Substitutions in a nanobody against a Thiotrichales thioredoxin family protein

The starting design is a nanobody with no well-defined resting place on its target, a thioredoxin family protein from Thiotrichales. Every structure and binding outcome here comes from computation, with nothing measured in the laboratory.

Target sequence, possibly one domain of the protein: MVAYENTLIVYYRRGCHLCDEVAVHLRQFQSEFNYELEWVDIDEDPELKRRYDVDVPVVKYRDEVIFYHFFDEEQLRLSFTNASS

Starting nanobody: QVQLQESGGGLVQAGGSLRLSCTYSGQTSSIIDLGWFRQAPGKERETVATIRAKNDKTQYADAVKGRFTISRDNAKDTVYLEMNSLKPEDTAVYYCASAGDLSGERLFDNWGQGTQVTVSS

This is the structural model for those sequences.
Amino acid sequence: MVAYENTLIVYYRRGCHLCDEVAVHLRQFQSEFNYELEWVDIDEDPELKRRYDVDVPVVKYRDEVIFYHFFDEEQLRLSFTNASS
Amino acid sequence: QVQLQESGGGLVQAGGSLRLSCTYSGQTSSIIDLGWFRQAPGKERETVATIRAKNDKTQYADAVKGRFTISRDNAKDTVYLEMNSLKPEDTAVYYCASAGDLSGERLFDNWGQGTQVTVSS
């Protein structure tokens, strides 16, 4: 599987209020950082469900978790500041 | 490595209250989040409440919102779950867990042994 250079992968569950809150913030910052969003419903894949069932939402950039549960503006900014400029 | 130990579980009548405690020790400076989780017989483990270590921001499952409160005492390295207006459906083993390894396969990777809460009608 090939990760896109400027894509955030968001692992989530339907009916997850933490996931909904993070989604709102990620869409708000999208124009500032110019990233794409890929949404992955963990309940549609038994392995993802086992891995992330209590961790969602999990936000990954370039195959690394940058934050989870709560939106973290500081970590988002660090990820795009420390990316290969 | 973080060690977690829950206490305070027990039998309580519906409408009653309990306070769970979880002491954490070890490499506690690496903790990003602490949380309470529960598992009833025959059900999947579910999130009850979490708290962010750096700013004490809290989140709750819909089923417990307004009835349960997660809090932390930094001086005692303890996280609490105050449970009010308890219902029979709150019956479960309650687990304390911490998250601190963002590179691991699971993010909540340190777990206590659990404490039983039984709510009788």

Numbering is sequential along each chain, without an antibody numbering scheme. Each trial alters the nanobody and is compared with the incumbent, the best design so far. CDR1, CDR2 and CDR3 are the nanobody's variable loops.

What do E105Q and F108L do in CDR3, where neither original residue has a known partner? They are expected to make little difference. Removing a charge and an aromatic ring leaves the nanobody just as unsettled, and the start remains the incumbent.

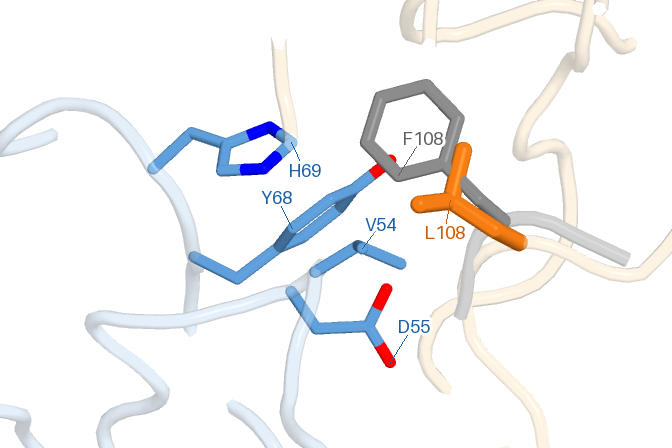
F108L beside target V54, D55, Y68 and H69, with the old side chain gray, the new one orange and target residues blue. Throughout, dashed lines are the polar contacts of just the one model drawn; the text counts only contacts that most of the models share.

What if arginine leaves CDR2 and appears in CDR3, through R52V and G100R, again at positions without established contacts? Predicted binding stays about level. Neither new side chain touches the target consistently, and the incumbent stands.

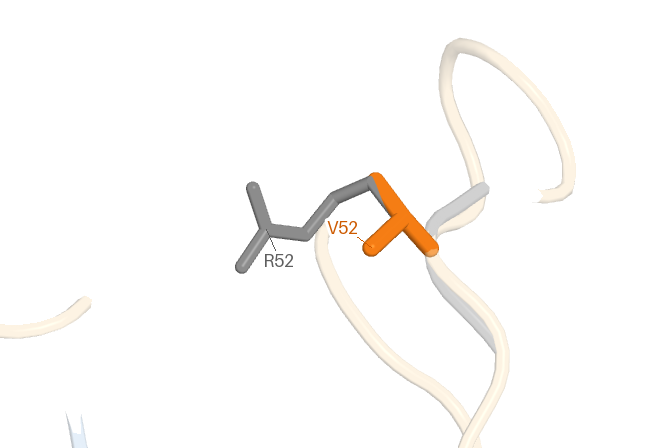
R52V, with the old binder laid onto the new pose and no target residue near enough to draw.

How do R106K and L107D fare, exchanging one basic CDR3 residue for another and making its greasy neighbor acidic? The pair is expected to hurt. Losing a hydrophobic side chain could matter, but neither design is placed reliably enough to tell.

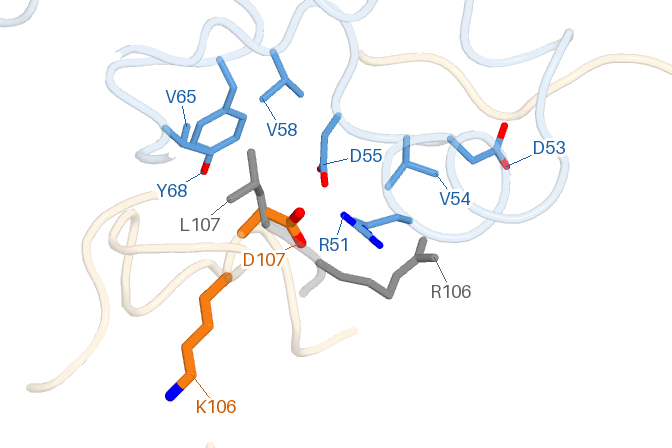
L107D and R106K with target residues including R51, D55, V65 and Y68.

And R106T with F108D, which make the same unplaced loop less bulky and more negative? These too are expected to hurt. The nanobody's position stays uncertain, so contacts offer no explanation.

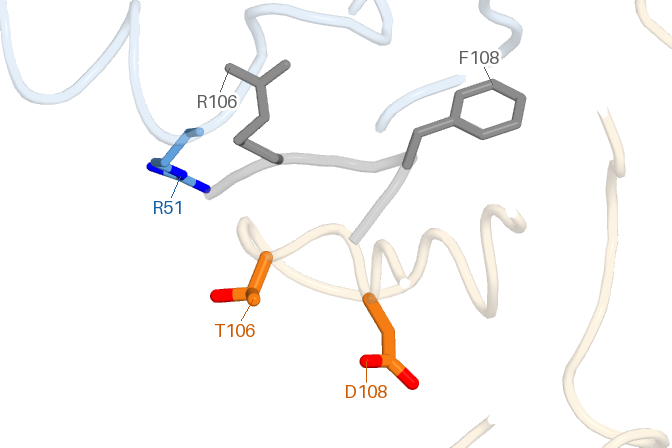
F108D and R106T near target R51, with the old binder laid onto the new pose.

What does F108D do alone, with R106 retained? It is expected to hurt even by itself. No dependable contacts emerge, but since leucine was tolerated alongside E105Q, position 108 may prefer a hydrophobic side chain to a small acid.

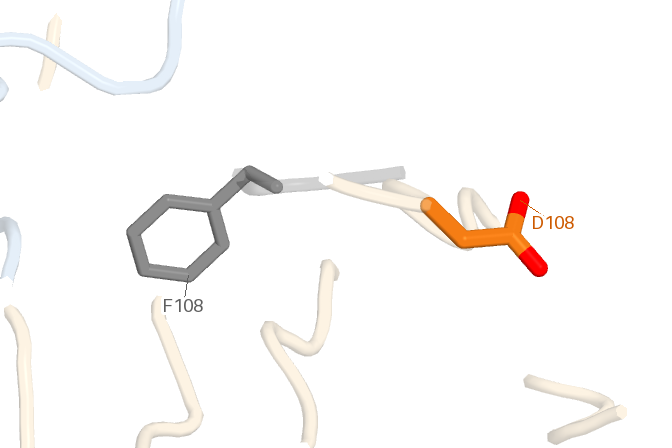
F108D, with the old binder laid onto the new pose and no target residue within drawing range.

What comes of tyrosines in both CDR2 and CDR3, K57Y and F108Y, replacing residues with no assigned partners? Together they are expected to hurt. The binding position remains unresolved, and neither substitution can be singled out.

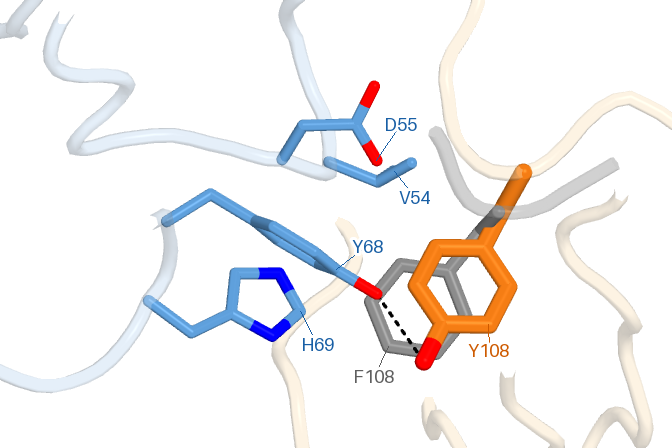
F108Y with target V54, D55, Y68 and H69.

Suppose two polar CDR2 residues, also without known contacts, turn hydrophobic through K57F and Q59L? The change is expected to hurt. The added greasy surface brings no definite fit, and the reason for the decline is unclear.

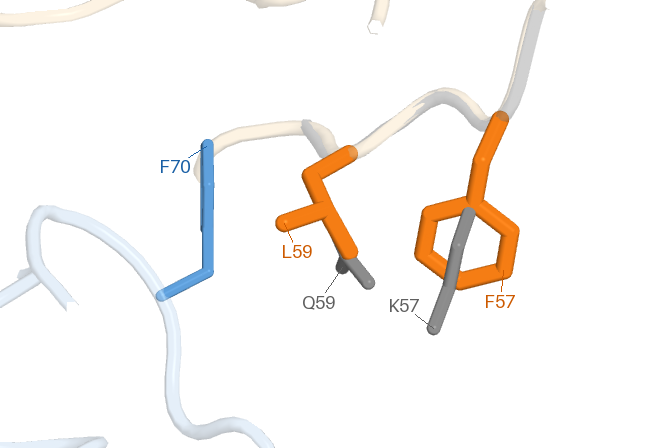
Q59L and K57F near target F70, with the old binder laid onto the new pose.

What about L107K and F108L, which add a positive charge to the unplaced CDR3 and remove a ring? They are expected to hurt, and the nanobody still fails to settle. F108L appeared earlier in a neutral pair, so suspicion falls tentatively on the lysine.

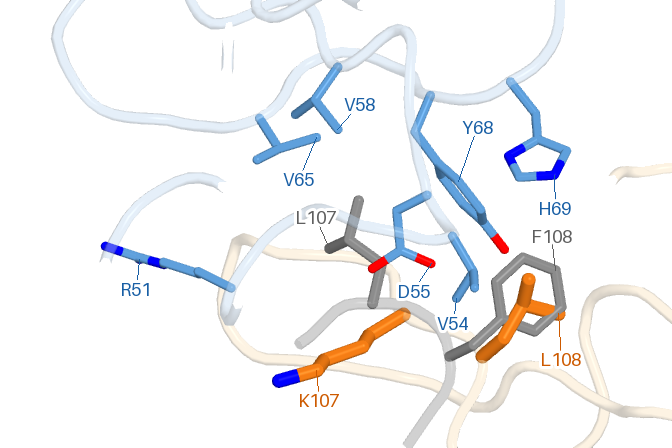
L107K and F108L with target residues including V54, D55, V65 and Y68.

How does that loop respond when two leucines give way, in L102M and L107P? This pair is expected to hurt. Proline restricts the backbone and cannot donate a backbone hydrogen bond, though without a reliable structure that explanation is a guess.

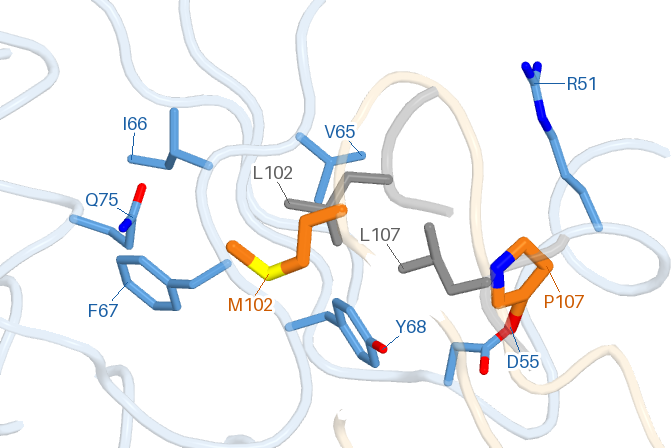
L107P and L102M with target residues including D55, V65, F67 and Y68.

What follows from E105Y and L107I, an acid made aromatic and a leucine rebranched, where the starting CDR3 has no defined contacts? They are expected to help greatly, and this variant becomes the incumbent. The nanobody now takes a definite position. Its Y105 lies against the target's helical E47 and R51, hydrogen bonding to E47 and making a backbone hydrogen bond with R51. Its I107 forms a backbone hydrogen bond with target D55 and rests against D55, V58 and the strand residues V65 and Y68.

Tyrosine plausibly suits its site because the ring can cover the long side chains of glutamate and arginine, whereas the original acid might be repelled by E47. Isoleucine meets a largely hydrophobic patch. Having arrived together, they share the credit.

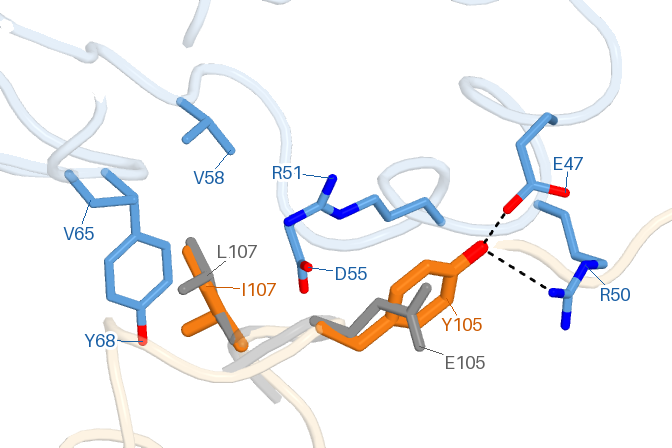
L107I and E105Y with target residues including E47, R51, D55, V65 and Y68.

What happens with R52A and Y105D, when the nanobody's R52 only grazes target Y68 and F70, and its Y105 engages E47 and R51? The pair is expected to hurt badly. The defined binding position disappears. Aspartate removes the ring and could put an acid beside target E47, a likely cause, although losing R52 may contribute.

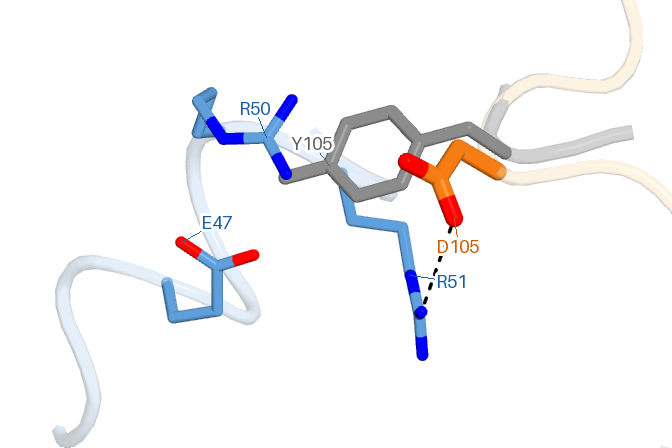
Y105D with target E47, R50 and R51.

What does I107M alone do to the residue that bonds with target D55 and touches V58, V65 and Y68? It is expected to help, and the incumbent now carries M107 with Y105. Methionine keeps the backbone bond and the contacts with D55, V65 and Y68, giving up V58. Elsewhere, the nanobody's I32 reaches target Y68, its T50 touches and hydrogen bonds to target H69, and its E44 no longer sits close to the like-charged target D43. The flexible, unbranched side chain may let the whole interface seat better.

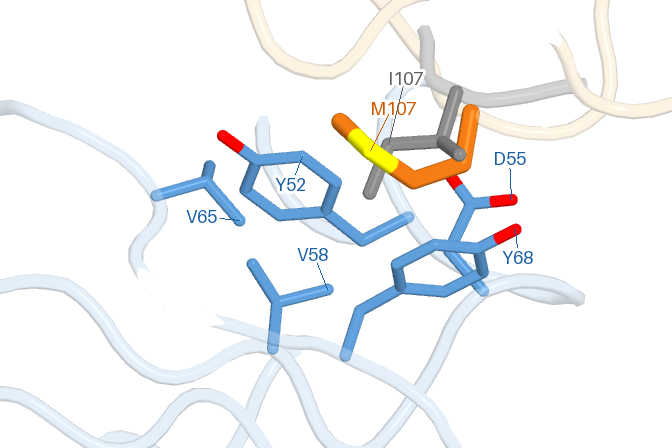
I107M with target Y52, D55, V58, V65 and Y68.

Now what of T50M and F108R, given that T50 in CDR2 bonds to target H69, while F108 leans on target V54 and makes a backbone hydrogen bond with D55? They are expected to hurt severely. R108 keeps those contacts and adds a salt bridge to D55, and M50 touches Y68 and H69 but loses the hydrogen bond. The nanobody shifts, giving up its I32 contact and R52 bond with target Y68, and its E44 salt bridge with target K49. Its K57 gains a bridge to target D72, but its D62 approaches the like-charged target E21. New salt bridges apparently cannot pay for a disturbed fit.

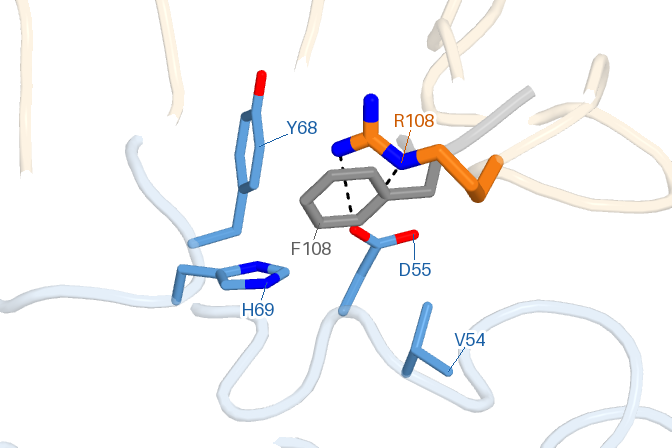
F108R with target V54, D55, Y68 and H69.

How do R52V and T58L play out in CDR2, where R52 bonds to the backbone of target Y68 and lies against F70, and T58 merely brushes F70? They are expected to hurt a great deal. The nanobody sits differently, with V52 skimming target R14 and L58 finding no lasting partner. Valine lacks arginine's reach and hydrogen bonding groups. R52V was part of a neutral pair earlier, perhaps because there was then no settled interface to lose, but T58L could also be responsible here.

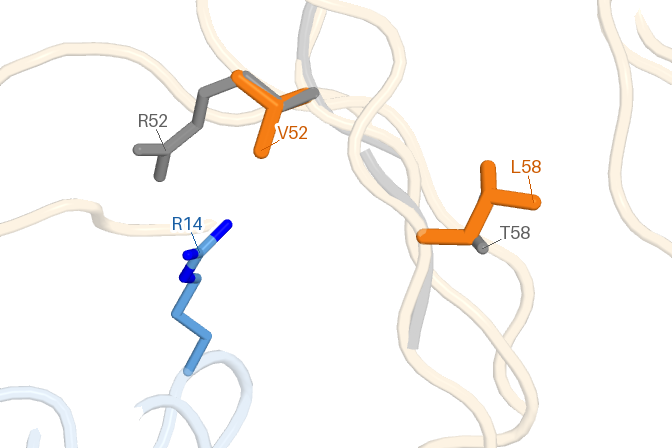
R52V and T58L near target R14, with the old binder laid onto the new pose.

What do Q59Y and F108Y bring, when Q59 in CDR2 already touches target L18 and F70, and F108 engages V54 and D55? The pair is expected to help, and both tyrosines pass into the new incumbent. Their partners are unchanged, so the contacts alone do not explain the gain. A ring at 59 may cover the hydrophobic L18 and F70 better than glutamine does. F108Y was in an unfavorable pair earlier, with another companion and in another background, so its own contribution is unknown.

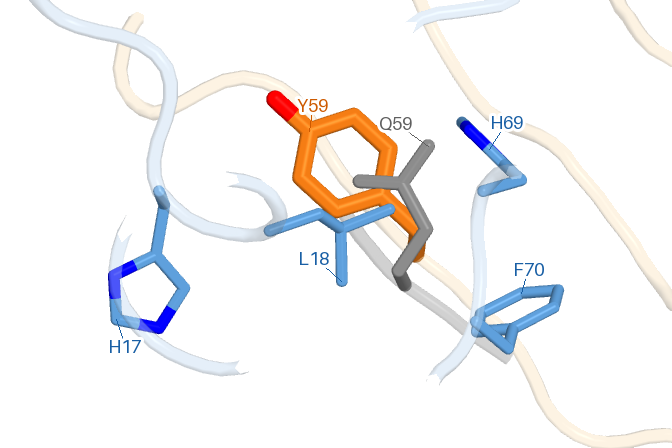
Q59Y with target H17, L18, H69 and F70.

What if Y59F and Y108S follow, removing the hydroxyl from the ring on target L18 and F70, and the ring from the residue on V54 and D55? Together they are expected to hurt sharply. F59 retains both partners, while S108 makes no consistent contact and the nanobody's I32 leaves target Y68. That points toward the missing bulk at 108, though a role for the hydroxyl at 59 cannot be excluded.

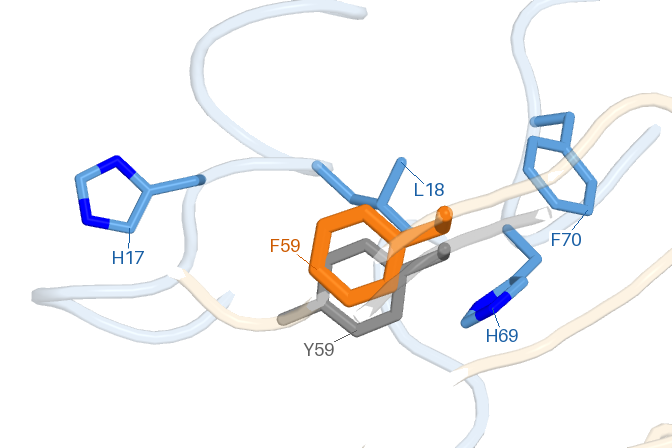
Y59F with target H17, L18, H69 and F70.

Both L102 and M107 in CDR3 touch target Y68, with M107 also meeting D55 and V65, so what do L102K and M107L do? They are expected to hurt heavily, and the nanobody can no longer be placed with confidence. Lysine may be a poor replacement in a hydrophobic contact. Leucine at 107, also present in the unsettled start, may have an unsuitable shape. This trial cannot separate the two.

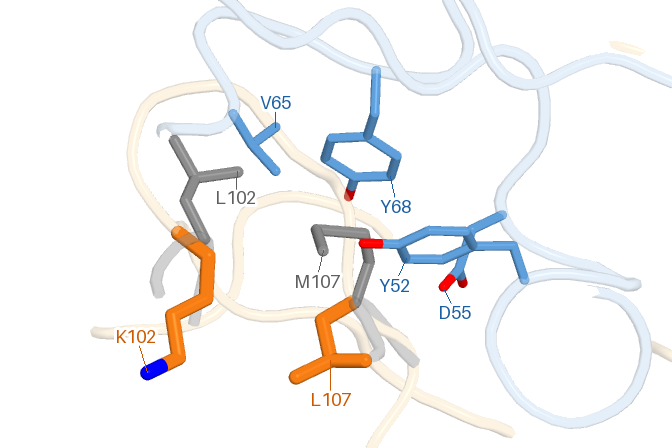
M107L and L102K near target Y52, D55, V65 and Y68, with the variant laid onto the earlier design's pose.

And K54G with Y59R in CDR2, where K54 lightly touches target D72 and E74, and Y59 covers L18 and F70? They are expected to hurt by a wide margin, leaving no dependable binding position. A charge may sit poorly on that hydrophobic patch, while glycine could loosen the loop and removes a positive charge near two target acids.

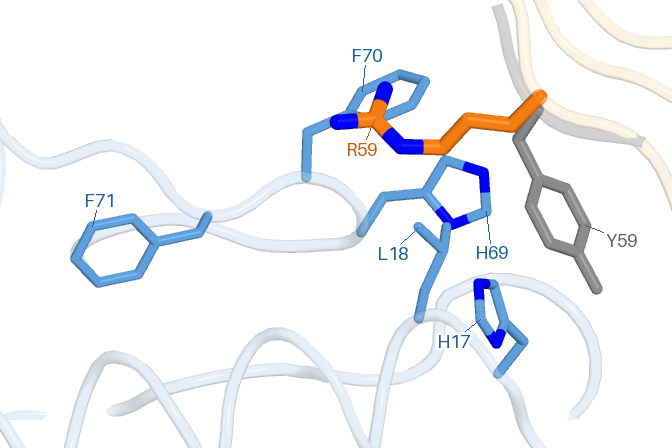
Y59R near target H17, L18, H69, F70 and F71, with the variant laid onto the earlier design's pose.

The best design overall therefore differs from the start by Q59Y, E105Y, L107M and F108Y. It is predicted to bind far better, with moderate confidence in the modelled interface.

Final nanobody: QVQLQESGGGLVQAGGSLRLSCTYSGQTSSIIDLGWFRQAPGKERETVATIRAKNDKTYYADAVKGRFTISRDNAKDTVYLEMNSLKPEDTAVYYCASAGDLSGYRMYDNWGQGTQVTVSS

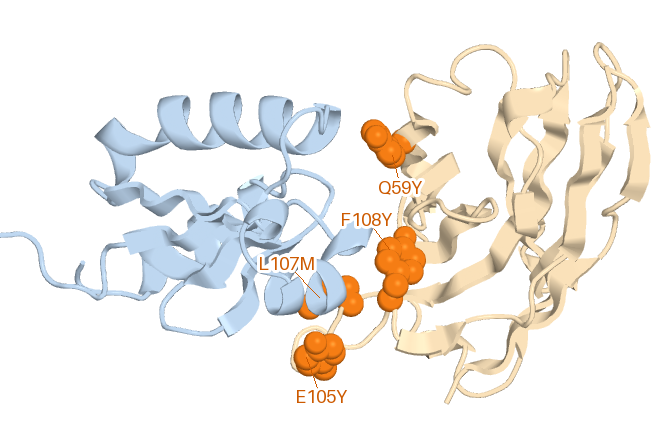
The final complex, with the target pale blue, the nanobody pale orange and side chains that differ from the start as orange spheres.

Against this target, the predictions favor a CDR3 that joins hydrophobic contact to backbone hydrogen bonding. They favor tyrosine at 105 against target E47 and R51, methionine over isoleucine at 107 against D55, V65 and Y68, and an aromatic ring at 108 over V54. The nanobody's R106 supports this stretch by bonding to the backbone of target R50. Target Y68 is a hub, also touched by the nanobody's I32, A99 and L102 and hydrogen bonded by its D33.

In CDR2, the favored arrangement is a small hydrogen bonding threonine at 50 for target H69, a long arginine at 52 for the Y68 backbone and F70, and tyrosine at 59 over L18 and F70. The framework takes part too, although no trial tests it: F37 and W111 meet target V54, E44 forms salt bridges with target R13 and K49, and R45 forms one with target D53.

The predictions disfavor an acid at 105, charges at 59, 102, 107 or 108, proline or leucine at 107, serine at 108, added bulk at 50 and a short side chain at 52. Most of these warnings rest on paired substitutions, so they apply less firmly to any single position.